# Side-chain substitutions in an antibody Fv modelled against a Rieske domain

A lysine lying in a loop beside a histidine was the most distinctive residue of the site examined here. It belonged to the target, a Rieske (2Fe-2S) iron-sulfur domain protein from Deinococci, and the binder was an antibody Fv. Every structure and every gain or loss in binding was a computed prediction, and none was checked by experiment.

Target sequence: MTENLIDVGAASDFPDNTMHPLELAGRSVLLVHQGGRFYALENRCTHKAYPLHTGELLEGAVKCEWHGAKFNLETGKPTLPAVKKVRLYDVRVQDGRVLVAIQEA

Starting Fv: VH: EVQLVQSGAEVKKPGSSVKVSCKASGGTLSFSEVSWVRQAPGQGLEWMGAILPFNGDANYAQKFQGRVTITADESTSTAYMELSSLRSEDTAVYYCARQSFELNYPDYWGQGTLVTVSS VL: NFMLTQPHSVSESPGKTVTISCTRSSGKIGYFAVQWYQQRPGSAPTTVIYEYNKRPSGVPDRFSGSIDSSSNSASLTISGLKTEDEADYYCQSFDPGPKEEVFGGGTKLTVL

Computed backbone of the complex, before any changes:
């Protein structure tokens, strides 16, 4: 497995309690800043492939706008009607920069 | 192995209603979405709505809001689409389609039900 | 309120490659997954591409999909064209306003 660290910007560019859709190495990624932590997950609901960034950021989860499936920010674990976890990506903050780890296929 | 078997063709008068059934044979509608799509003669596909049978949550295309009702009965593995206040332009083949929650595309389609609206 | 615009018809010879376009009139093509359906005469549709470029099990790898953000479009490409590929092809995506699925107008593929 090859892992690419991608610098997506200064941490100060991503306010707390916000979601940011990104395109990273051909993947649709959702960057979430909540409670002083950064999370990165696939920006696609596993039920209908609906983009998650249009939904609602809840405490510890993102809720899909269409059918209300929720995805845990730490585990990617869904609620119905989704049954598959969303992919998570490791996120690091180094020297004020947000780095997202993308694994090559 | 799994088949979606729809009720037979119907001839209806304007102003009446039609209720088309879609039964899963050799399988179930549990943990799936059932969609309804119609196709007027010589025309393209048109999405009408869908239902999540496990909780009864249904969504309808804006064009059909107020005239269409989609329901499901998990115990009989059957979904229903009822279209009221029929007009001649509702003459079409009506399809049901199932998408299990583990897939991001419909895995089975019904054979289609022709509904003809004429006086 | 948006449209998915497809050419009315395309044709190409067996063994060649054809590409069918699907242009989204509003909202970003990359945010709303695009599916492609094949419908042979007298039959129900079947899925040949989902989520832009993924193939269901059993669909030959000569079917592929792509998107182009600059033209806000998706494309279905069929290489090694066979006479059995003659069918109507529909793209489909999601309208976030009224929260409904939208089909393109359809493209008749003729294999000459």
């Amino acid at each position: 497995m090859t892992e690419n660290l991608i610098d997506v910007g200064a941490a100060s560019d991503f306010p707390d309690n916000t979601m940011h859709p990104l395109e990273l190495a051909g993947r649709s990624v959702l960057l979430v800043h909540q409670g002083g932590r950064f999370y990165a997950l696939e920006n696609r609901c596993t039920h209908k492939a609906y983009p998650l960034h249009t939904g609602e950021l809840l405490e510890g989860a993102v809720k899909c706008e269409w059918h209300g499936a929720k995805f845990n920010l730490e585990t990617g674990k869904p609620t119905l009607p989704a049954v598959k976890k969303v992919r998570l990506y490791d996120v690091r903050v180094q020297d004020g920069r947000v780095l997202v780890a993308i694994q090559e296929a | 192995e799994v088949q979606l078997v729809q009720s037979g063709a119907e001839v209806k008068k304007p102003g009446s209603s039609v209720k088309v059934s879609c039964k899963a044979s050799g399988g179930t509608l549990s943990f799936s979405e059932v969609s309804w799509v119609r196709q007027a003669p010589g025309q393209g596909l048109e999405w009408m709505g869908a239902i999540l049978p496990f909780n009864g949550d249904a969504n309808y295309a804006q064009k059909f809001q107020g005239r269409v009702t989609i329901t499901a009965d998990e115990s009989t593995s059957t979904a229903y689409m009822e279209l009221s206040s029929l007009r001649s332009e509702d003459t079409a083949v009506y399809y049901c389609a199932r998408q299990s929650f583990e897939l991001n595309y419909p895995d089975y389609w019904g054979q289609g039900t022709l509904v003809t609206v004429s006086s | 309120n948006f449209m998915l615009t497809q050419p009315h018809s395309v044709s190409e010879s067996p063994g060649k490659t054809v590409t069918i376009s699907c242009t989204r009139s509003s909202g970003k093509i990359g945010y709303f997954a695009v599916q492609w359906y094949q419908q042979r005469p007298g039959s129900a549709p079947t899925t040949v591409i989902y989520e832009y470029n993924k193939r269901p099990s059993g669909v030959p790898d000569r079917f592929s999909g792509s998107i182009d953000s600059s033209s806000n479009s998706a494309s279905l490409t069929i290489s090694g064209l066979k006479t059995e590929d003659e069918a109507d092809y529909y793209c489909q995506s999601f309208d976030p306003g009224p929260k409904e699925e939208v089909f393109g107008g359809g493209t008749k593929l003729t294999v000459l």

Binder residues carry the prefix H: (heavy chain) or L: (light chain), and target residues carry none. Numbering runs sequentially along each chain rather than following an antibody scheme.

In the starting model the lysine, K48, formed salt bridges with H:E33 and L:E101 and a hydrogen bond with H:Q99. The heavy chain also covered H67, L80, P81 and V83, while the light chain met Y50, P51, H53 and W66. Each candidate was compared with the parent sequence, the best design up to that point, and its substitutions were carried forward only where stated.

## 1. H:F101L

The calculation was indifferent to H:F101L, and the parent sequence stood. In CDR-H3, phenylalanine had rested on L80 and P81, whereas leucine lay against P81 and V83. Elsewhere, L:E51 left A49. One nonpolar partner may simply have compensated for another.

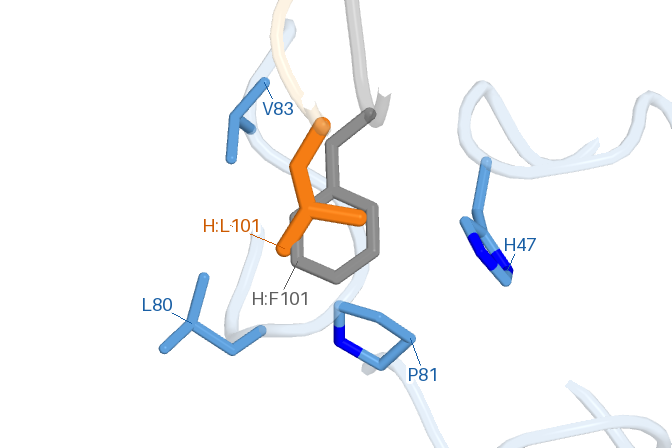
H:F101L with target H47, L80, P81 and V83, the old side chain in gray, the new in orange and the target's residues in blue. Dashes in these pictures mark polar contacts in a single prediction; only those that persist from model to model count as bonds in the text.

## 2. L:Y31F

L:Y31F was strongly favored by the calculation and entered the parent sequence. The CDR-L1 tyrosine had contacted only H53, while phenylalanine also reached the strand residues P21, L22 and E23. Removing the hydroxyl, which is costly to bury without a partner, plausibly let the ring settle against the strand in this version of the loop.

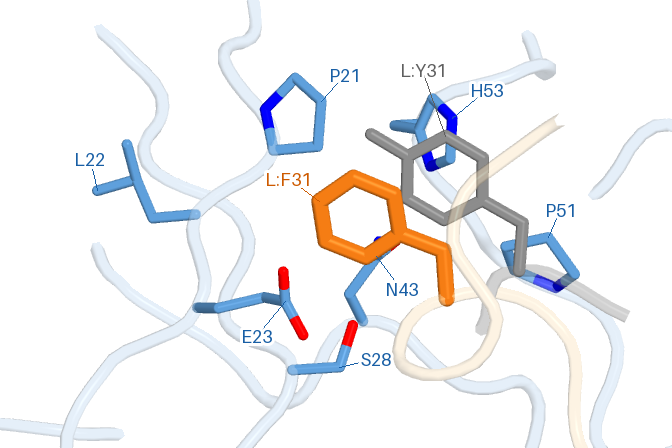
L:Y31F with target P21, L22, E23 and H53.

## 3. L:F31W

The calculation strongly disfavored L:F31W. Tryptophan stayed against P21 and H53 but gave up L22 and E23. Since the larger ring covered less of the strand, shape appeared to matter more here than aromatic area.

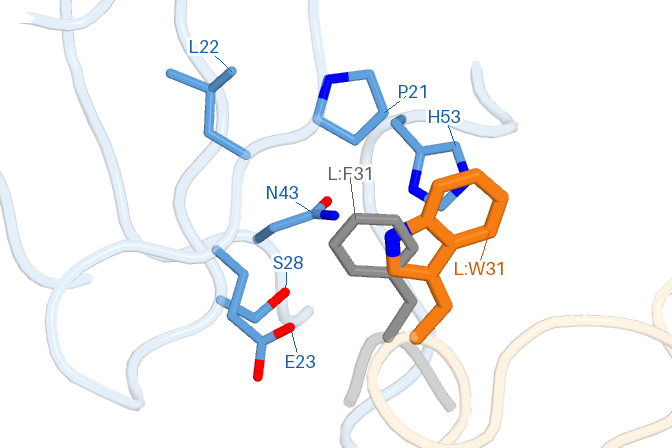
L:F31W beside target P21, L22, E23 and H53.

## 4. L:F94S

L:F94S, in CDR-L3, was disfavored by a large margin. Phenylalanine had lain against K48, Y50 and W66, of which serine kept only Y50, and the salt bridge from L:E101 to K48 disappeared. A small polar group probably left this space underfilled and the neighboring charge pair unsupported.

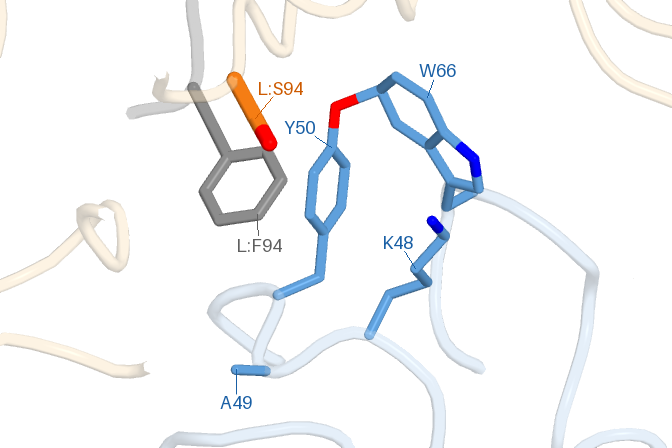
L:F94S with target K48, A49, Y50 and W66.

## 5. L:F32W

The candidate carrying L:F32W was strongly disfavored. This CDR-L1 position kept P51 and added Y50, but L:F31 lost P21, and the hydrogen bonds from H:Q99 to the H47 backbone and from the H:E102 backbone to K84 were broken. The bulkier ring may have shifted the whole Fv, with costs that outweighed the local gain.

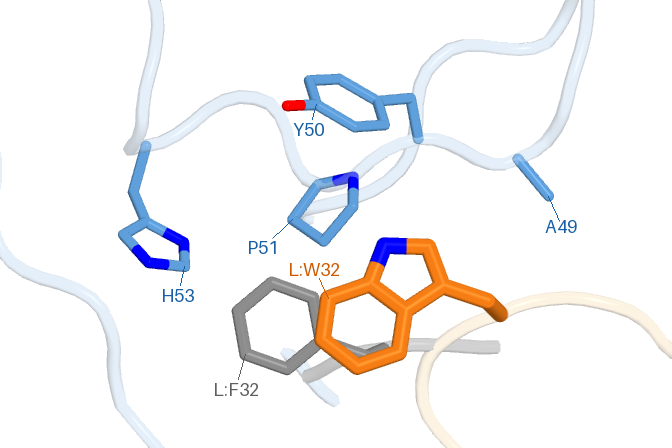
L:F32W near target A49, Y50, P51 and H53.

## 6. L:F31M, L:F94L and L:E101F

Together, L:F31M, L:F94L and L:E101F were strongly disfavored by the calculation. Methionine kept H53 but left the P21 to E23 strand for P51, and leucine lost K48. L:F101 lay against K48 and W66 but could not replace the glutamate's salt bridge. Heavy-chain hydrogen bonds to H47 and H67 also vanished, and new contacts from L:P96 to Y50 and H:N59 to W66 did not compensate. The penalty could not be assigned to one substitution.

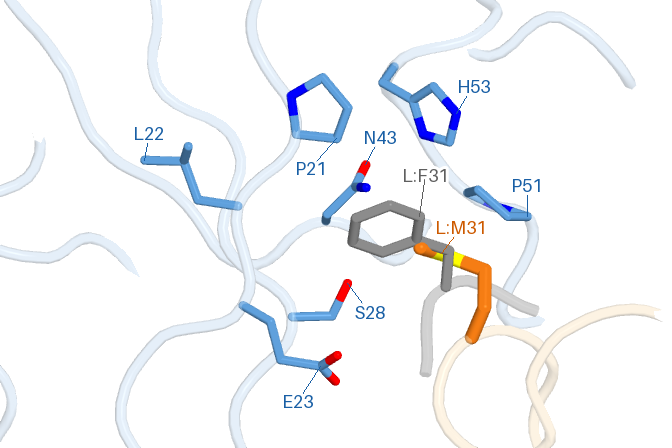
L:F31M with target P21, L22, E23, P51 and H53.

## 7. L:F94L

On its own, L:F94L was disfavored. Leucine retained Y50 and W66 but no longer reached K48, and L:F31 lost E23, although L:K99 gained a hydrogen bond to the E65 backbone. The penalty was milder than for serine, consistent with leucine filling more of the space the ring had occupied.

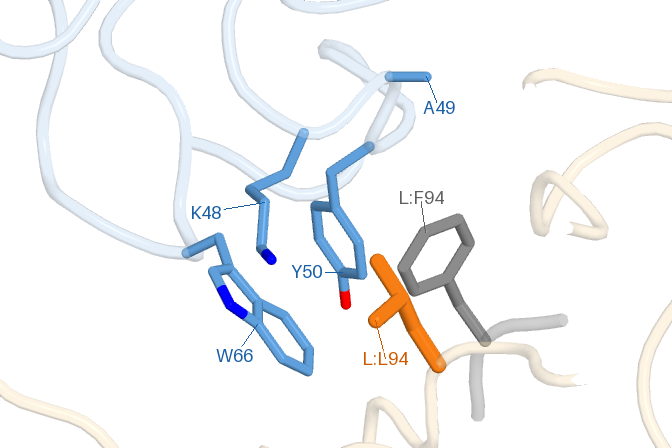
L:F94L among target K48, A49, Y50 and W66.

## 8. L:K99I

L:K99I was neither favored nor disfavored, and the parent sequence kept its lysine. Isoleucine added Y50 to this CDR-L3 position's contacts with E65 and W66, while H:E33 gained a hydrogen bond to W66 and packing against H67. These additions did not translate into stronger predicted binding.

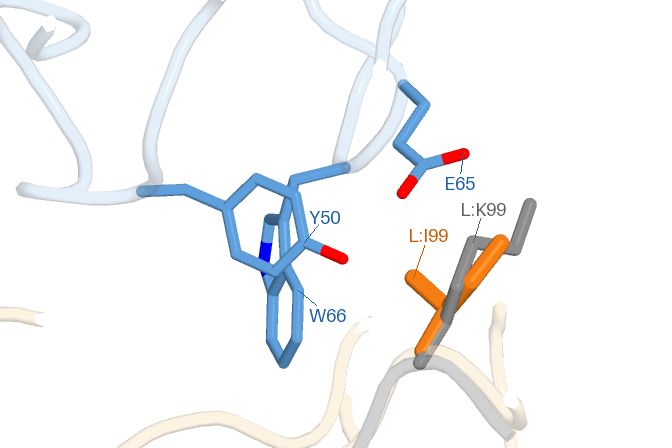
L:K99I with target Y50, E65 and W66.

## 9. H:F31M, H:E33L and H:F54I

The calculation disfavored the combination of H:F31M, H:E33L and H:F54I. In CDR-H1, methionine lay more firmly on L80 than phenylalanine had, but in CDR-H2 isoleucine lost L80 and found no stable partner. H:L33 touched H47, K48 and H67 without the glutamate's salt bridge to K48 or hydrogen bond to H67. Depriving the lysine of a countercharge was a plausible cause, though it was not tested separately.

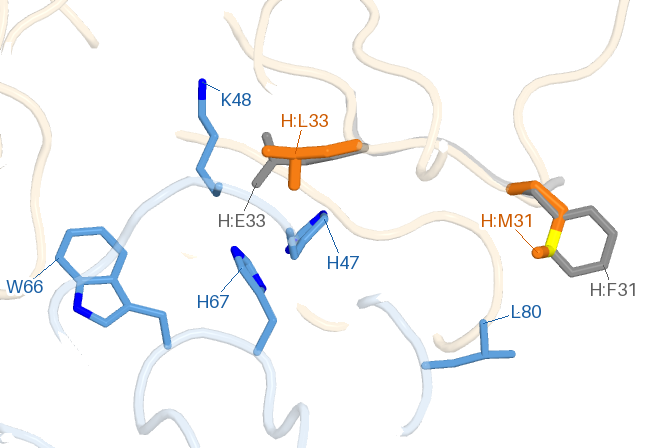
H:E33L and H:F31M with target H47, K48, H67 and L80.

## 10. H:N104T

H:N104T was favored by the calculation and was carried forward. The CDR-H3 asparagine had only grazed T46, H47 and K84, whereas threonine sat against A49. Its methyl-bearing side chain probably suited the small nonpolar alanine. The gain came despite L:K54 approaching the similarly charged R44.

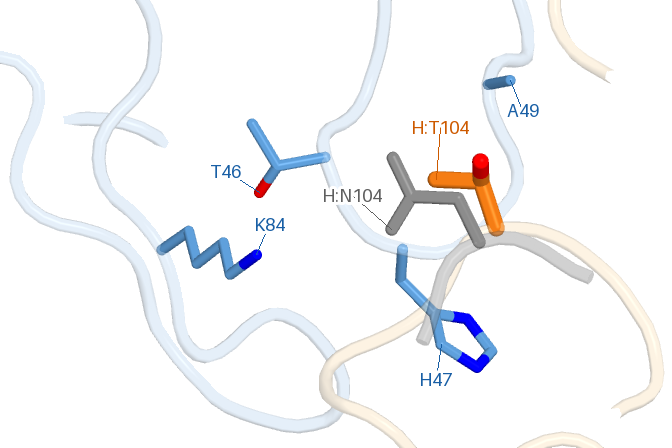
H:N104T near target T46, H47, A49 and K84.

## 11. L:G30L, L:D95V and L:K99I

The candidate combining L:G30L, L:D95V and L:K99I was favored and became the parent sequence. Where glycine had merely brushed E23 and S28, leucine extended from CDR-L1 across E23, G26, R27 and S28, and L:K28 formed a salt bridge with E23. Valine made faint contact with Y50, where aspartate had lacked a stable partner. Isoleucine again added Y50, and H:E33 lost its hydrogen bond to H67. Because L:K99I had been neutral earlier, the leucine seemed the likeliest contributor, but no candidate isolated it.

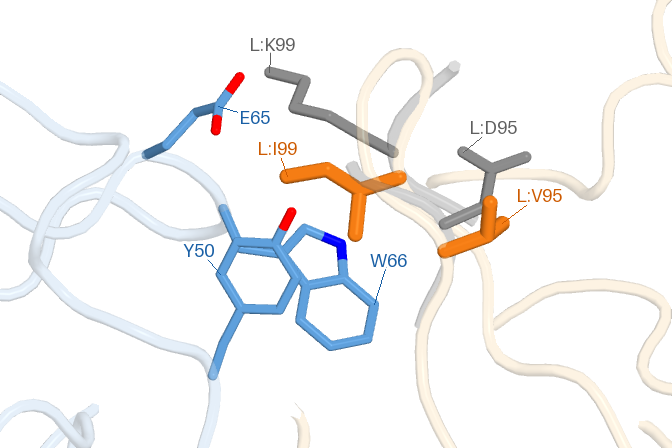
L:K99I and L:D95V with target Y50, E65 and W66.

## 12. H:F31Y, H:F101I and L:L30V

H:F31Y, H:F101I and L:L30V jointly made no appreciable difference and were not retained. Tyrosine lost the marginal contact with L80, isoleucine kept P81 and V83 but not H47 or L80, and valine reached only E23 and S28. H:F54 moved from L80 to P81, and L:K28 and L:F31 both released E23. New hydrogen bonds from H:E33 to W66 and H67 may have offset these losses.

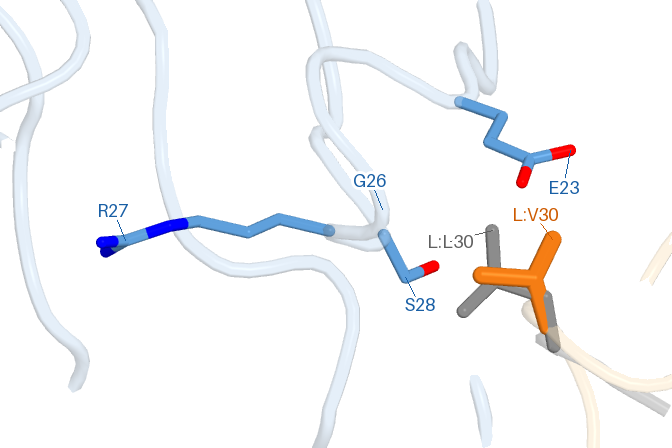
L:L30V beside target E23, G26, R27 and S28.

## 13. H:N59T

The calculation showed no preference for H:N59T over the parent sequence. The CDR-H2 asparagine had formed a hydrogen bond with H67, and threonine formed one with W66 instead. Either small polar side chain seemed able to find a partner on this loop.

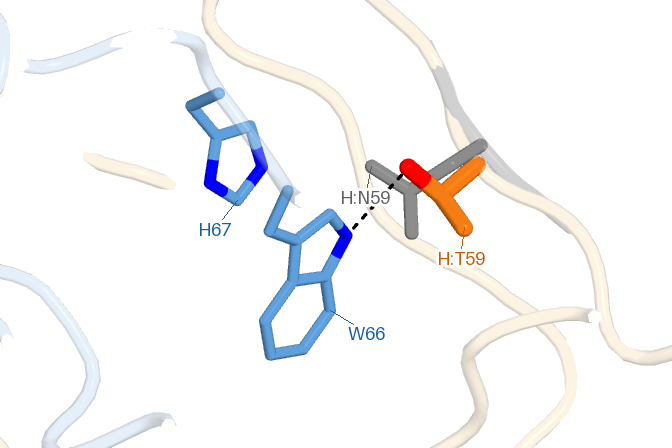
H:N59T with target W66 and H67.

## 14. H:E33R, H:L52I and L:Y52E

The set of H:E33R, H:L52I and L:Y52E was strongly disfavored. In the parent sequence, H:E33 had paired with K48, H:L52 had covered H67 and P81, and L:Y52 in CDR-L2 had leaned on R44. The candidate could not be placed reliably on the target, so its contacts were unknown. Repulsion between the new arginine and K48 was a reasonable but unproven explanation.

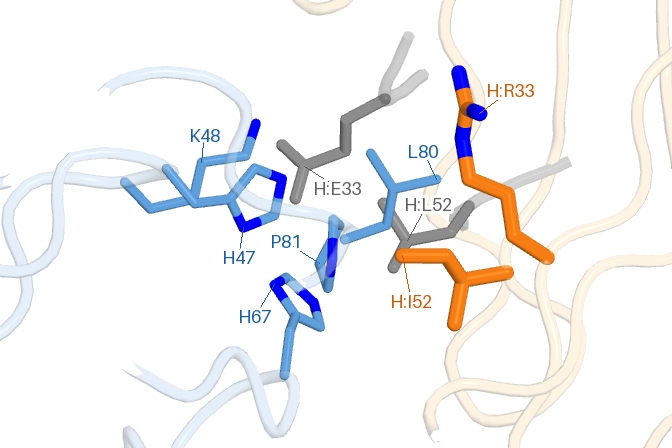
H:L52I and H:E33R with target H47, K48, H67 and P81.

## 15. L:A33T

L:A33T was neutral in the calculation, and alanine was kept. Threonine turned this CDR-L1 position's glancing contacts with R44 and A49 into close packing and added a hydrogen bond to the A49 backbone. However, L:E51 and L:Y52 ceased to pack against R44, suggesting that contact had merely been redistributed.

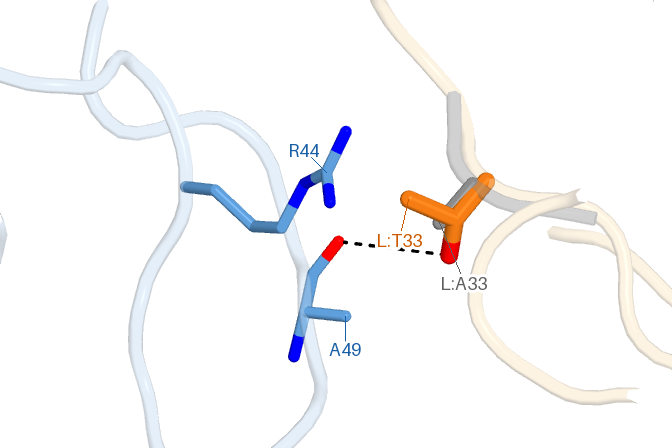
L:A33T near target R44 and A49.

## 16. L:L30R, L:F31L and L:I99K

The calculation disfavored the candidate bearing L:L30R, L:F31L and L:I99K. Arginine formed a salt bridge with E23, but L:K28 lost its own, and the contacts with G26, R27 and S28 disappeared. L:L31 held only H53. Lysine kept W66 and bonded to the E65 backbone but gave up Y50. Reduced coverage around the strands may have been responsible, although the effects were not separable.

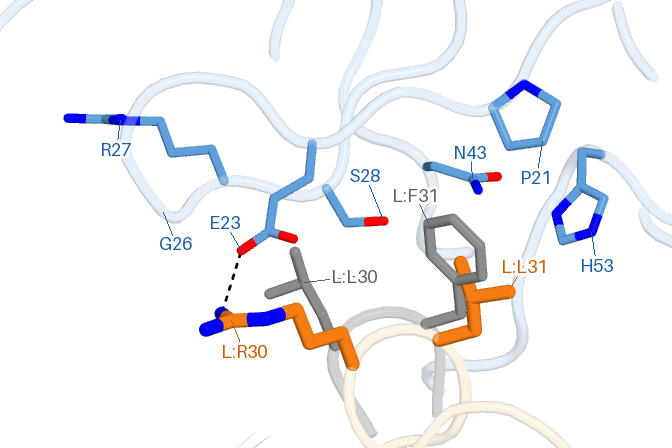
L:F31L and L:L30R with target P21, E23, G26, R27, S28 and H53.

## 17. L:F31Y

The reversal L:F31Y was neither favored nor disfavored, and phenylalanine remained. Tyrosine kept P21 and H53 and exchanged E23 and S28 for P51, while L:L30 lost G26. The large difference seen in candidate 2 therefore depended on the surrounding sequence. With leucine now covering E23 and S28, the ring's own reach to the strands perhaps mattered less.

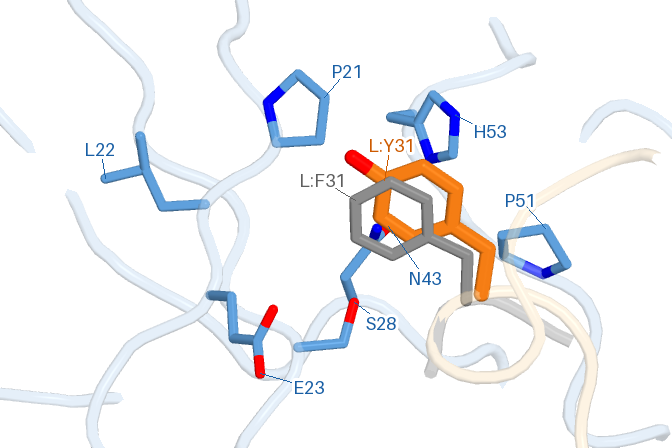
L:F31Y with target P21, E23, S28, P51 and H53.

## 18. L:F94L

In this parent sequence, L:F94L left the calculated ranking essentially unchanged and was not adopted. Both side chains lay against Y50 and W66, although L:L30 lost R27, L:F31 lost E23 and L:E101 lost W66. Unlike in candidate 7, the phenylalanine had no contact with K48 to forfeit, which may explain why leucine was now tolerated.

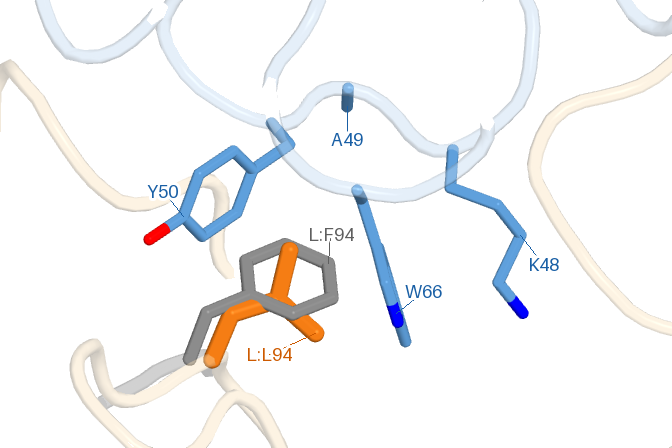
L:F94L beside target K48, A49, Y50 and W66.

## The resulting Fv and the preferences of the site

The best design overall was candidate 11, which carried H:N104T, L:G30L, L:Y31F, L:D95V and L:K99I. The calculation strongly favored it over the starting Fv, and its interface was predicted with confidence.

Sequence of this Fv: VH: EVQLVQSGAEVKKPGSSVKVSCKASGGTLSFSEVSWVRQAPGQGLEWMGAILPFNGDANYAQKFQGRVTITADESTSTAYMELSSLRSEDTAVYYCARQSFELTYPDYWGQGTLVTVSS VL: NFMLTQPHSVSESPGKTVTISCTRSSGKILFFAVQWYQQRPGSAPTTVIYEYNKRPSGVPDRFSGSIDSSSNSASLTISGLKTEDEADYYCQSFVPGPIEEVFGGGTKLTVL

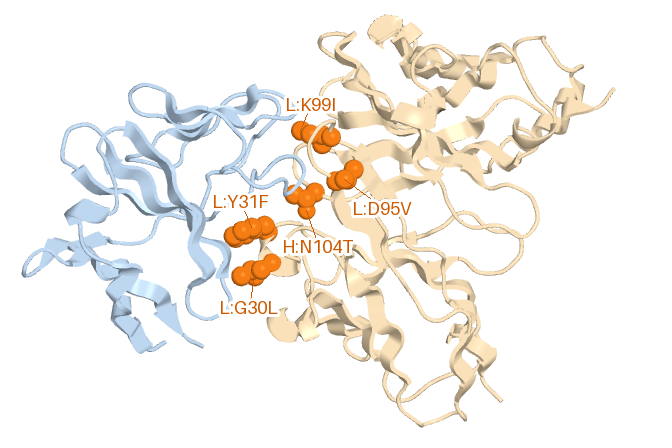
The whole final complex, with the target in pale blue, the binder in pale orange and the side chains that differ from the start as orange spheres.

The predictions favored a binder that met K48 with acidic side chains at H:33 and L:101, accompanied by the hydrogen bonds of H:Q99. Every candidate that removed either glutamate was disfavored, although each also carried other substitutions. Nearby, Y50 and W66 called for a sizeable hydrophobic residue at L:94, where phenylalanine was the more dependable choice and leucine sufficed in only one setting. Threonine was preferred to asparagine at H:104 beside A49, while either served at H:59.

The surface from P21 to S28 was best met by nonpolar residues in CDR-L1, with leucine or possibly valine at L:30 and phenylalanine at L:31. Tyrosine matched phenylalanine there only in the later sequence. On the heavy-chain side, H:L52, H:F54 and H:F101 covered the patch around L80 and P81, and H:101 also accepted an aliphatic side chain.

The predictions argued against tryptophan at L:31 or L:32, serine at L:94 and, less certainly, a nonpolar or positive residue in place of either glutamate facing K48. Added contacts alone were not enough: the calculation tended to favor side chains that fitted the surrounding surface while leaving the salt bridges to the lysine intact.